Designing a minibinder for a Tripterygium wilfordii NAC protein

The target is a NAC domain-containing protein from Tripterygium wilfordii.

Target sequence: MASMNLPPGYRFNPTAEELLMSYLLPRRNNEAVPGGSRIVRDVVLYGKYDPWTLFGVTDGSRECCFFVFTDLKKLSAKNGRPKPNGRKIRSAGSGVWSSRTVNDVKDGEGNVIGVDRYYVFSTGENKNKKQRRNGHGHWTMHEYCLVDSNGRCIDDLVVCVVACNTQIVIKHSDIGNSKKRIRTDPSSSASSVLEPQPEEVSEEEVDSGMRHRTRKKRGF

Starting binder sequence: MSDEDDEILRTRRFRFRSSSGDIYTVELTLRRNEDGREYYTGALYAPDGSELPFRETRPSPSSLREAKQRARSGIRNYDRIAASQERLLN

Folding the sequences together gives this model.
Amino acid sequence: MASMNLPPGYRFNPTAEELLMSYLLPRRNNEAVPGGSRIVRDVVLYGKYDPWTLFGVTDGSRECCFFVFTDLKKLSAKNGRPKPNGRKIRSAGSGVWSSRTVNDVKDGEGNVIGVDRYYVFSTGENKNKKQRRNGHGHWTMHEYCLVDSNGRCIDDLVVCVVACNTQIVIKHSDIGNSKKRIRTDPSSSASSVLEPQPEEVSEEEVDSGMRHRTRKKRGF
Amino acid sequence: MSDEDDEILRTRRFRFRSSSGDIYTVELTLRRNEDGREYYTGALYAPDGSELPFRETRPSPSSLREAKQRARSGIRNYDRIAASQERLLN
């Protein structure tokens, strides 16, 4: 499963199907998305900024996850030949998003509804010599497009999940003192007190659970 | 998921206020599996009423207190992501 490195507890973690059907599809129709526009924003992913600059990540040892829409019309073929979007170069800042896998995305009934393209960010001439050790972490990205009944992507708008994987960075010992143990060390949990806990303001019972026979055998 | 087939015993709705003042709604559902073990599942709703796609990373909690703490953690996680994305360069 193409899951990011997840912290304990509930977290915002849409599935590929949810990203396509609940986020990308409404966005292409200029309709509201769950939670409003703040959680998945439009960005020029393949532009002049490295991902750490674009997303404002200054600590390369930190795990991070971002959800964005981006438009593939801005991609250009490196050699000037026309190419389908899947083959165009995805340059950003000082590096390139290099393709690793391509998989179909299916809904709960097995229908192909989109394509998942998985990338790893690599910087220029250092890519062959510890390319994942540039001090900014290991960056990966899933790019999702909707497809039509023939399996072809239906337009240039896509939704992406961009992550900074910290496993290599954590072991790189680029981390200072307590950073080697991550300030989010569960034993200390001190970082959780940096933000106030959401305060409960009300409670109500919604529905009784169904008894074994009690869909109320209902008066229709 | 097999837990969606389990018996539903009770659903309660809670409202939480985040540090930004927004109100989130959480529905916590007490379920029982075929072995008789009870546990909670949850659904988180944004202030606009839409269900947010959040997931647990650990076994489902067996107490309401823990279920609420997980919901609070989800609300903070959601707010943190939204705040981070407001700082995007473009």

All structures and binding effects here are computed predictions, not measurements.

The first candidate combines R17F and F54V, and predicted affinity stays about level. Binder Arg17 pairs its backbone with target Glu199 and rests on Val201, whereas phenylalanine pairs with Ser202 and rests on Glu204. Farther along that strand, binder Thr11 and Arg12 lose their hold on target Val206 and Glu203. On the fourth strand, Val54 keeps the phenylalanine's contacts with target Tyr10 and Arg11 but no longer reaches Phe12. The starting design remains the parent sequence.

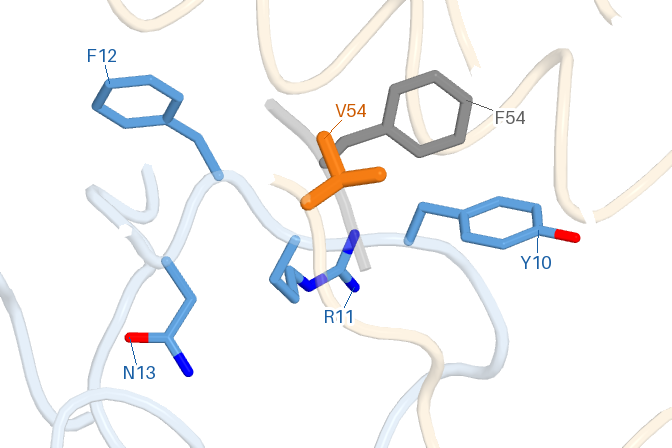
F54V is shown with target Tyr10, Arg11, Phe12 and Asn13, with the old side chain gray, the new one orange and target residues blue. The close-ups each come from a single predicted structure, whose polar contacts are dashed; the discussion ignores those that don't recur across predictions.

I23M, on the second strand, is computed to be neutral. Isoleucine only grazes target Val201, and the longer methionine settles against it. Meanwhile binder Arg15 loses its salt bridge to target Glu204, and binder Arg58 leaves target Pro8. The change is not kept.

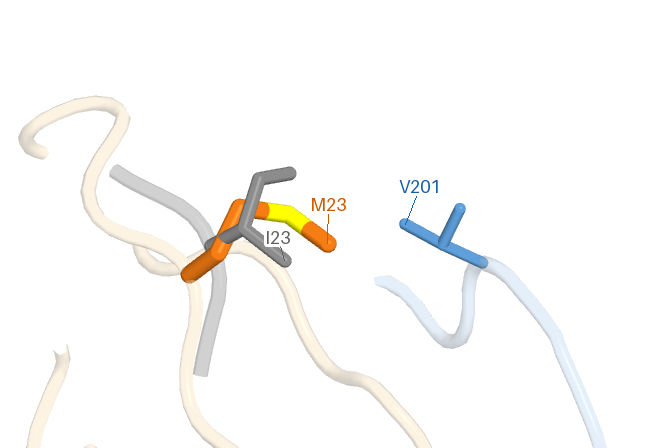
I23M is shown beside target Val201.

Pairing F54V with E86D leaves predicted binding much as it was. Val54 again gives up target Phe12, while binder Leu28 and Ala71 come to rest on target Tyr10. In the helix, the shorter Asp86 preserves the salt bridge to target Arg38, but its backbone no longer bonds to Arg41. The parent sequence stands.

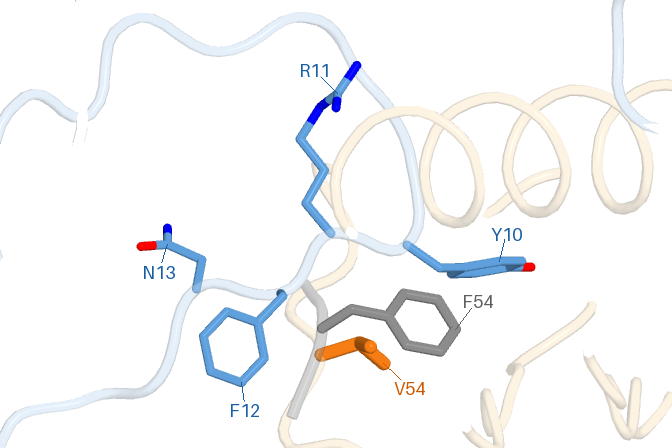
F54V is shown among target Tyr10, Arg11, Phe12 and Asn13.

R80S has no appreciable predicted effect. This helix arginine forms a salt bridge with target Glu195, and the small, uncharged serine makes no lasting contact. Binder Ser73 gains a hydrogen bond to target Arg11, so the bridge may be either dispensable or compensated. Arg80 stays.

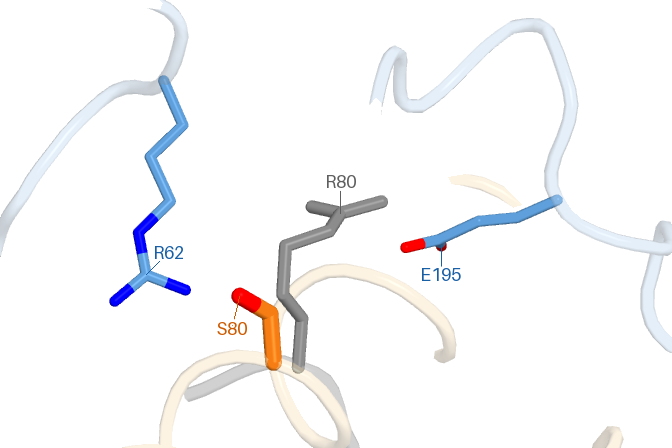
R80S is shown with target Arg62 and Glu195.

With R72N, also in the helix, predicted affinity hardly moves. Arginine lies against target Pro198 and donates a hydrogen bond to its backbone, while asparagine keeps only the packing. A new hydrogen bond from binder Arg76 to target Gln197 may make up the difference. The candidate is set aside.

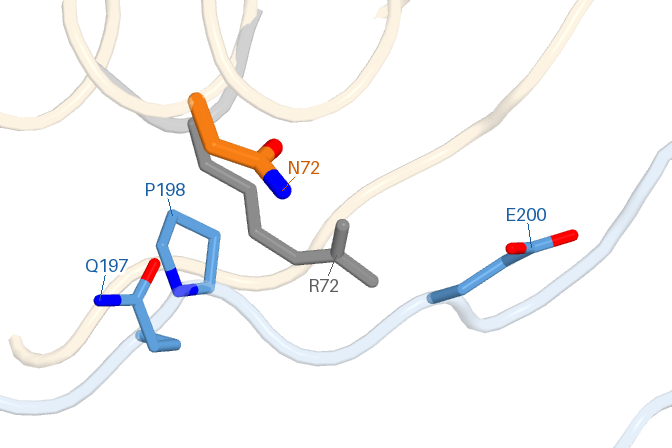
R72N is shown near target Gln197, Pro198 and Glu200.

The combination R55I, R80L and L88S is predicted to diminish binding sharply. The model cannot place this binder reliably, so only the old contacts offer clues. On the fourth strand, Arg55 pairs its backbone with target Arg11, touches Asn13 and forms a salt bridge with Glu18. Binder Arg80 bridges to target Glu195, and binder Leu88, in the terminal loop, sits against target Arg41, Val43 and Phe55. The changes remove positive charges and put a small polar residue on a largely hydrophobic patch. Since R80S was tolerated, positions 55 and 88 are the likelier causes, though neither is isolated. All three changes are dropped.

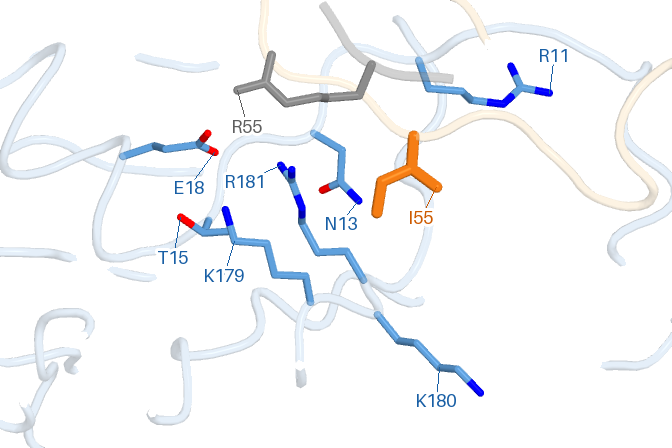
R55I is shown with target residues including Arg11, Asn13, Thr15 and Glu18.

F54V on its own is predicted to boost binding. Valine retains target Tyr10 and Arg11 and releases Phe12, while binder Leu28 and Ala71 close against target Tyr10. Hydrogen bonds from binder Gly42 and Arg76 to the target disappear. A smaller, branched residue that suits a strand may let the binder fit more snugly around Tyr10. The same contacts appeared alongside E86D without a net gain, which suggests that E86D, and perhaps R17F earlier, offset the benefit. This candidate becomes the parent sequence.

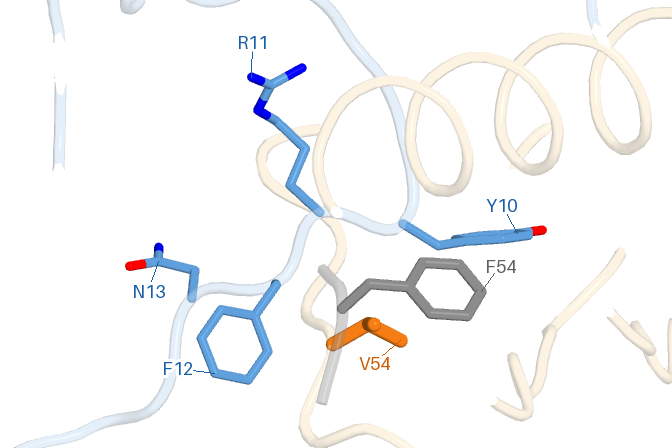
F54V is shown against target Tyr10, Arg11, Phe12 and Asn13.

E7F makes essentially no difference to predicted binding. Neither glutamate nor phenylalanine at this first-strand position holds a steady contact with the target, so the added ring has no evident partner. Glu7 is retained.

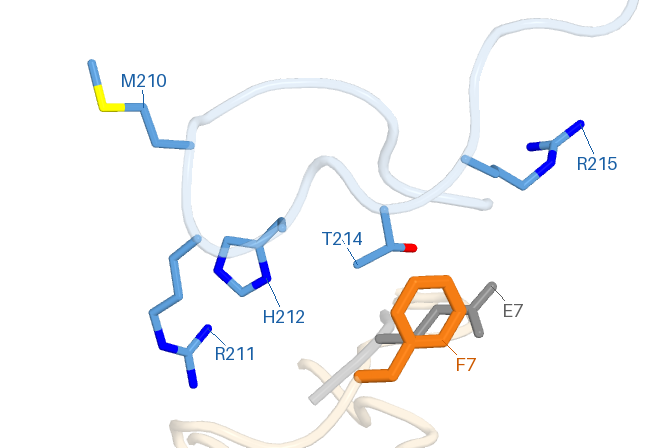
E7F is shown with target Met210, Arg211, His212, Thr214 and Arg215.

With R55G, P61M and L88P together, predicted affinity falls steeply. Again no dependable bound arrangement emerges. Glycine removes the binder side chain that lies along target Asn13 and Thr15, and may loosen the strand pairing with Arg11. Proline at 88 constrains the backbone and replaces the leucine covering target Val43 and Phe55. Binder Pro61, in a loop, only brushes target Tyr10, although it could help shape that loop. Both large losses involve positions 55 and 88, which implicates them without separating their roles. The parent sequence is unchanged.

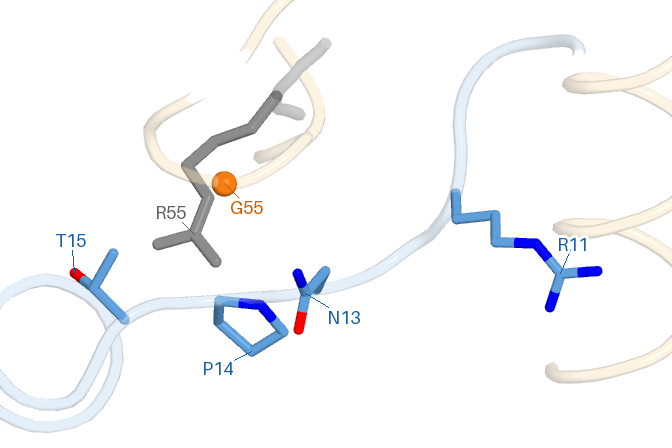
R55G is shown alongside target Arg11, Asn13, Pro14 and Thr15.

For I81L with L88M, the predicted effect is strongly positive. In the helix, Leu81 touches the same target residues as isoleucine: Phe12, Ile39 and Phe67. Met88 keeps target Phe55 but exchanges Arg41 and Val43 for Phe66 and Val68, so its flexible, nonpolar chain may fit this hydrophobic patch more fully. Elsewhere, binder Gly42, Glu56 and Asn77 gain hydrogen bonds around target Gly9 and Tyr10, while binder Leu28 and Arg70 lose contacts there. Methionine makes the more visible difference, but leucine also favors helices, and neither change is tested alone. Both enter the parent sequence.

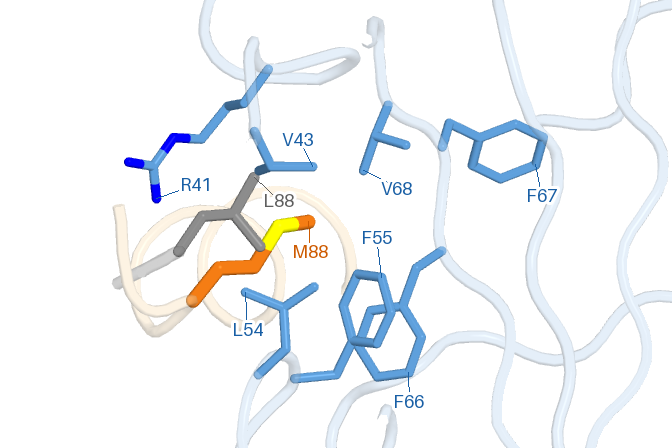
L88M is shown with target residues including Arg41, Val43, Phe55, Phe66 and Val68.

The P53V candidate is predicted to bind worse. Binder Pro53, in the loop before the fourth strand, nestles against target Phe12, Pro14 and Tyr23 and shares a backbone hydrogen bond with Asn13. Valine keeps Tyr23 but shifts toward Glu18 and Pro34, giving up the rest. The rigid proline ring probably sets the backbone for this fit, and new contacts elsewhere do not appear to compensate. Pro53 stays.

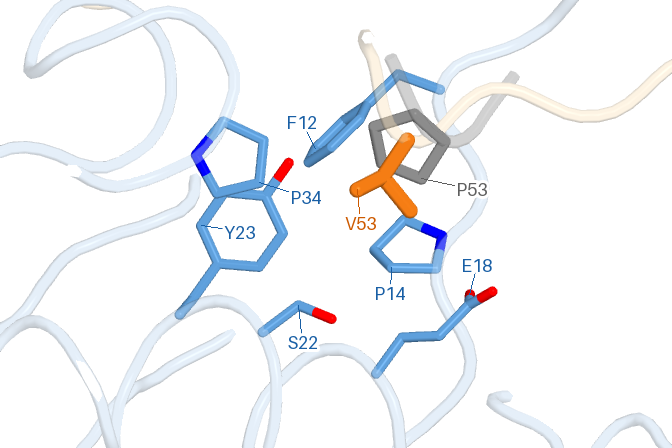
P53V is shown amid target residues including Phe12, Pro14, Glu18, Tyr23 and Pro34.

Predicted affinity holds steady with R76L. Both side chains lie against target Pro198 from the helix, and binder Gln85 picks up a contact with target Phe66. A nonpolar surface seems sufficient at position 76 in this parent sequence, but the change offers no advantage and is not adopted.

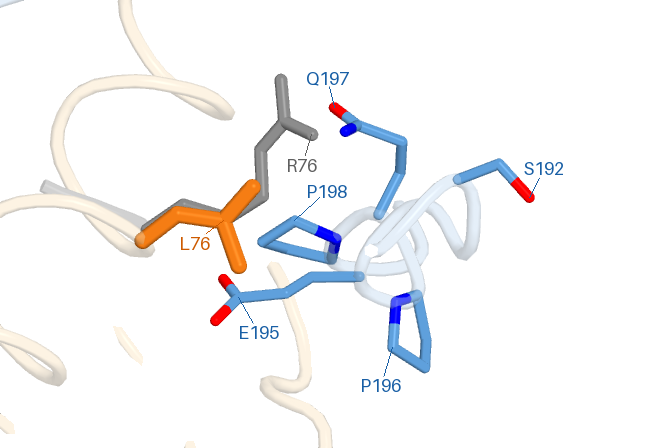
R76L is shown next to target Ser192 and Glu195 through Pro198.

Three helix changes, R70Y, N77D and A82V, are together computed to be favorable. Arg70 scarcely meets target Gly9 and Tyr10, whereas tyrosine lies across Pro8, Gly9 and Tyr10 and makes a backbone hydrogen bond with Tyr10. Asp77 trades asparagine's hydrogen bond to the target Tyr10 backbone for a salt bridge with Arg11, a positive residue it already touches. Val82, like alanine, rests on target Arg38. Broader packing and charge pairing plausibly outweigh the hydrogen bonds lost from binder Gly42 and Glu56, although the credit cannot be divided. All three are carried forward.

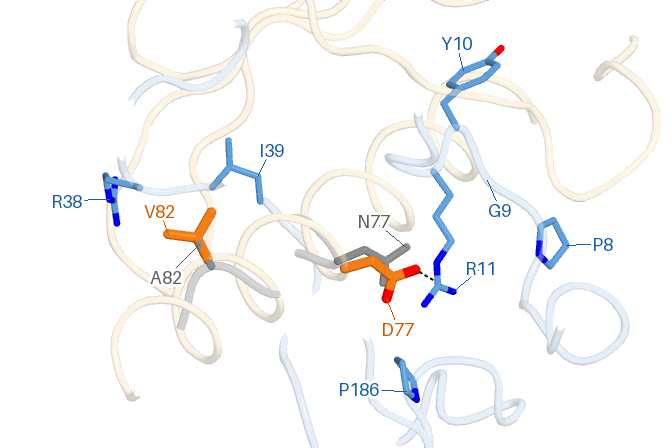
N77D and A82V are shown with target residues including Tyr10, Arg11, Arg38 and Ile39.

D22S, L44W and I75L are jointly computed to be unfavorable. On the second strand, serine removes the salt bridge from binder Asp22 to target Arg38. On the third, tryptophan presses against target Tyr10, which leucine hardly reaches, and in the helix Leu75 keeps isoleucine's contact with target Pro198. Binder Arg17 and Arg72 gain salt bridges, while binder Leu52 moves from target Phe12 to Pro34. The missing Arg38 bridge or crowding near Tyr10 could explain the decline, but neither is isolated. The parent sequence is kept.

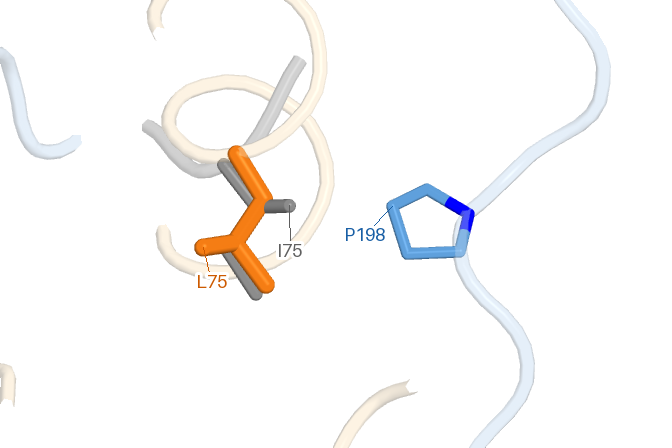
I75L is shown against target Pro198.

R10H with D22E is predicted to bind about as well as the parent sequence. On the first strand, histidine all but loses the contact that binder Arg10 makes with target Glu205. Binder Glu22 preserves the salt bridge to target Arg38, suggesting that either acidic side chain can serve. Neither change is retained.

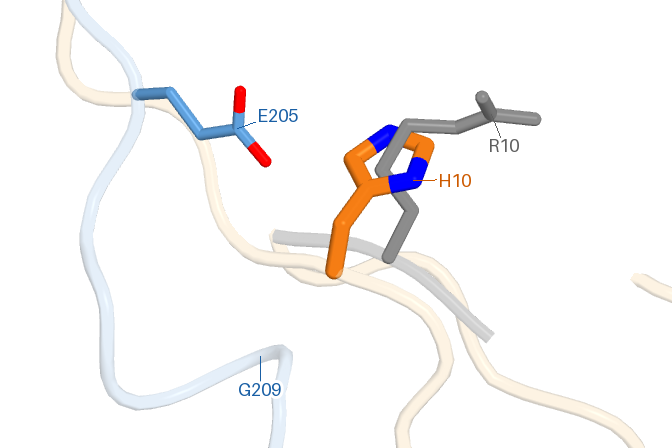
R10H is shown near target Glu205 and Gly209.

For Y40H and L44A, both on the third strand, the predicted effect is negligible. Binder position 40 only skims target Tyr10 with either ring, and alanine removes the marginal contact from binder Leu44. Binder Ala71 leaves target Tyr10, while binder Arg72 gains a salt bridge to target Glu200. These two positions appear peripheral, and the parent sequence stands.

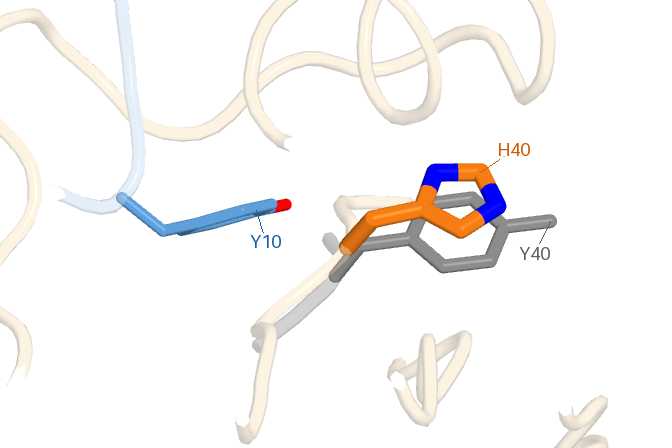
Y40H is shown beside target Tyr10.

The best design carries F54V, R70Y, N77D, I81L, A82V and L88M. It is predicted to bind far better than the start, with a confidently modelled interface.

Final binder sequence: MSDEDDEILRTRRFRFRSSSGDIYTVELTLRRNEDGREYYTGALYAPDGSELPVRETRPSPSSLREAKQYARSGIRDYDRLVASQERMLN

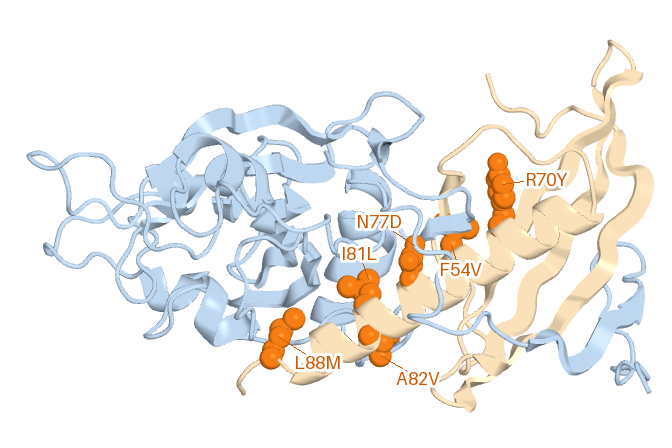
The final complex is shown with the target pale blue, the binder pale orange and the side chains that differ from the start as orange spheres.

Against this target, the predictions favor a close fit along its Pro8 to Pro14 segment. The binder supplies a rigid proline at 53, a compact valine at 54 and an arginine at 55 that pairs its backbone with target Arg11 and reaches Glu18. Tyrosine at 70 and aspartate at 77, supported only as part of a group, add aromatic packing and a charge partner for target Arg11.

The predictions also favor hydrophobic side chains at the far end of the helix: binder Leu81 against target Phe12, Ile39 and Phe67, binder Met88 against target Phe55, Phe66 and Val68, and binder Leu89 against target Tyr49 and Leu54. Acidic residues at binder positions 22 and 86 meet target Arg38. The arginine-rich first strand pairs with the acidic target stretch from Glu199 to Val206, mainly through its backbone.

The changes at binder positions 7, 23, 72, 76 and 80 bring little predicted difference. The predictions argue against replacing Pro53 with valine and, less certainly because the changes come in groups, against stripping Arg55, putting serine or proline at 88, or removing the charge at 22 while adding bulk at 44.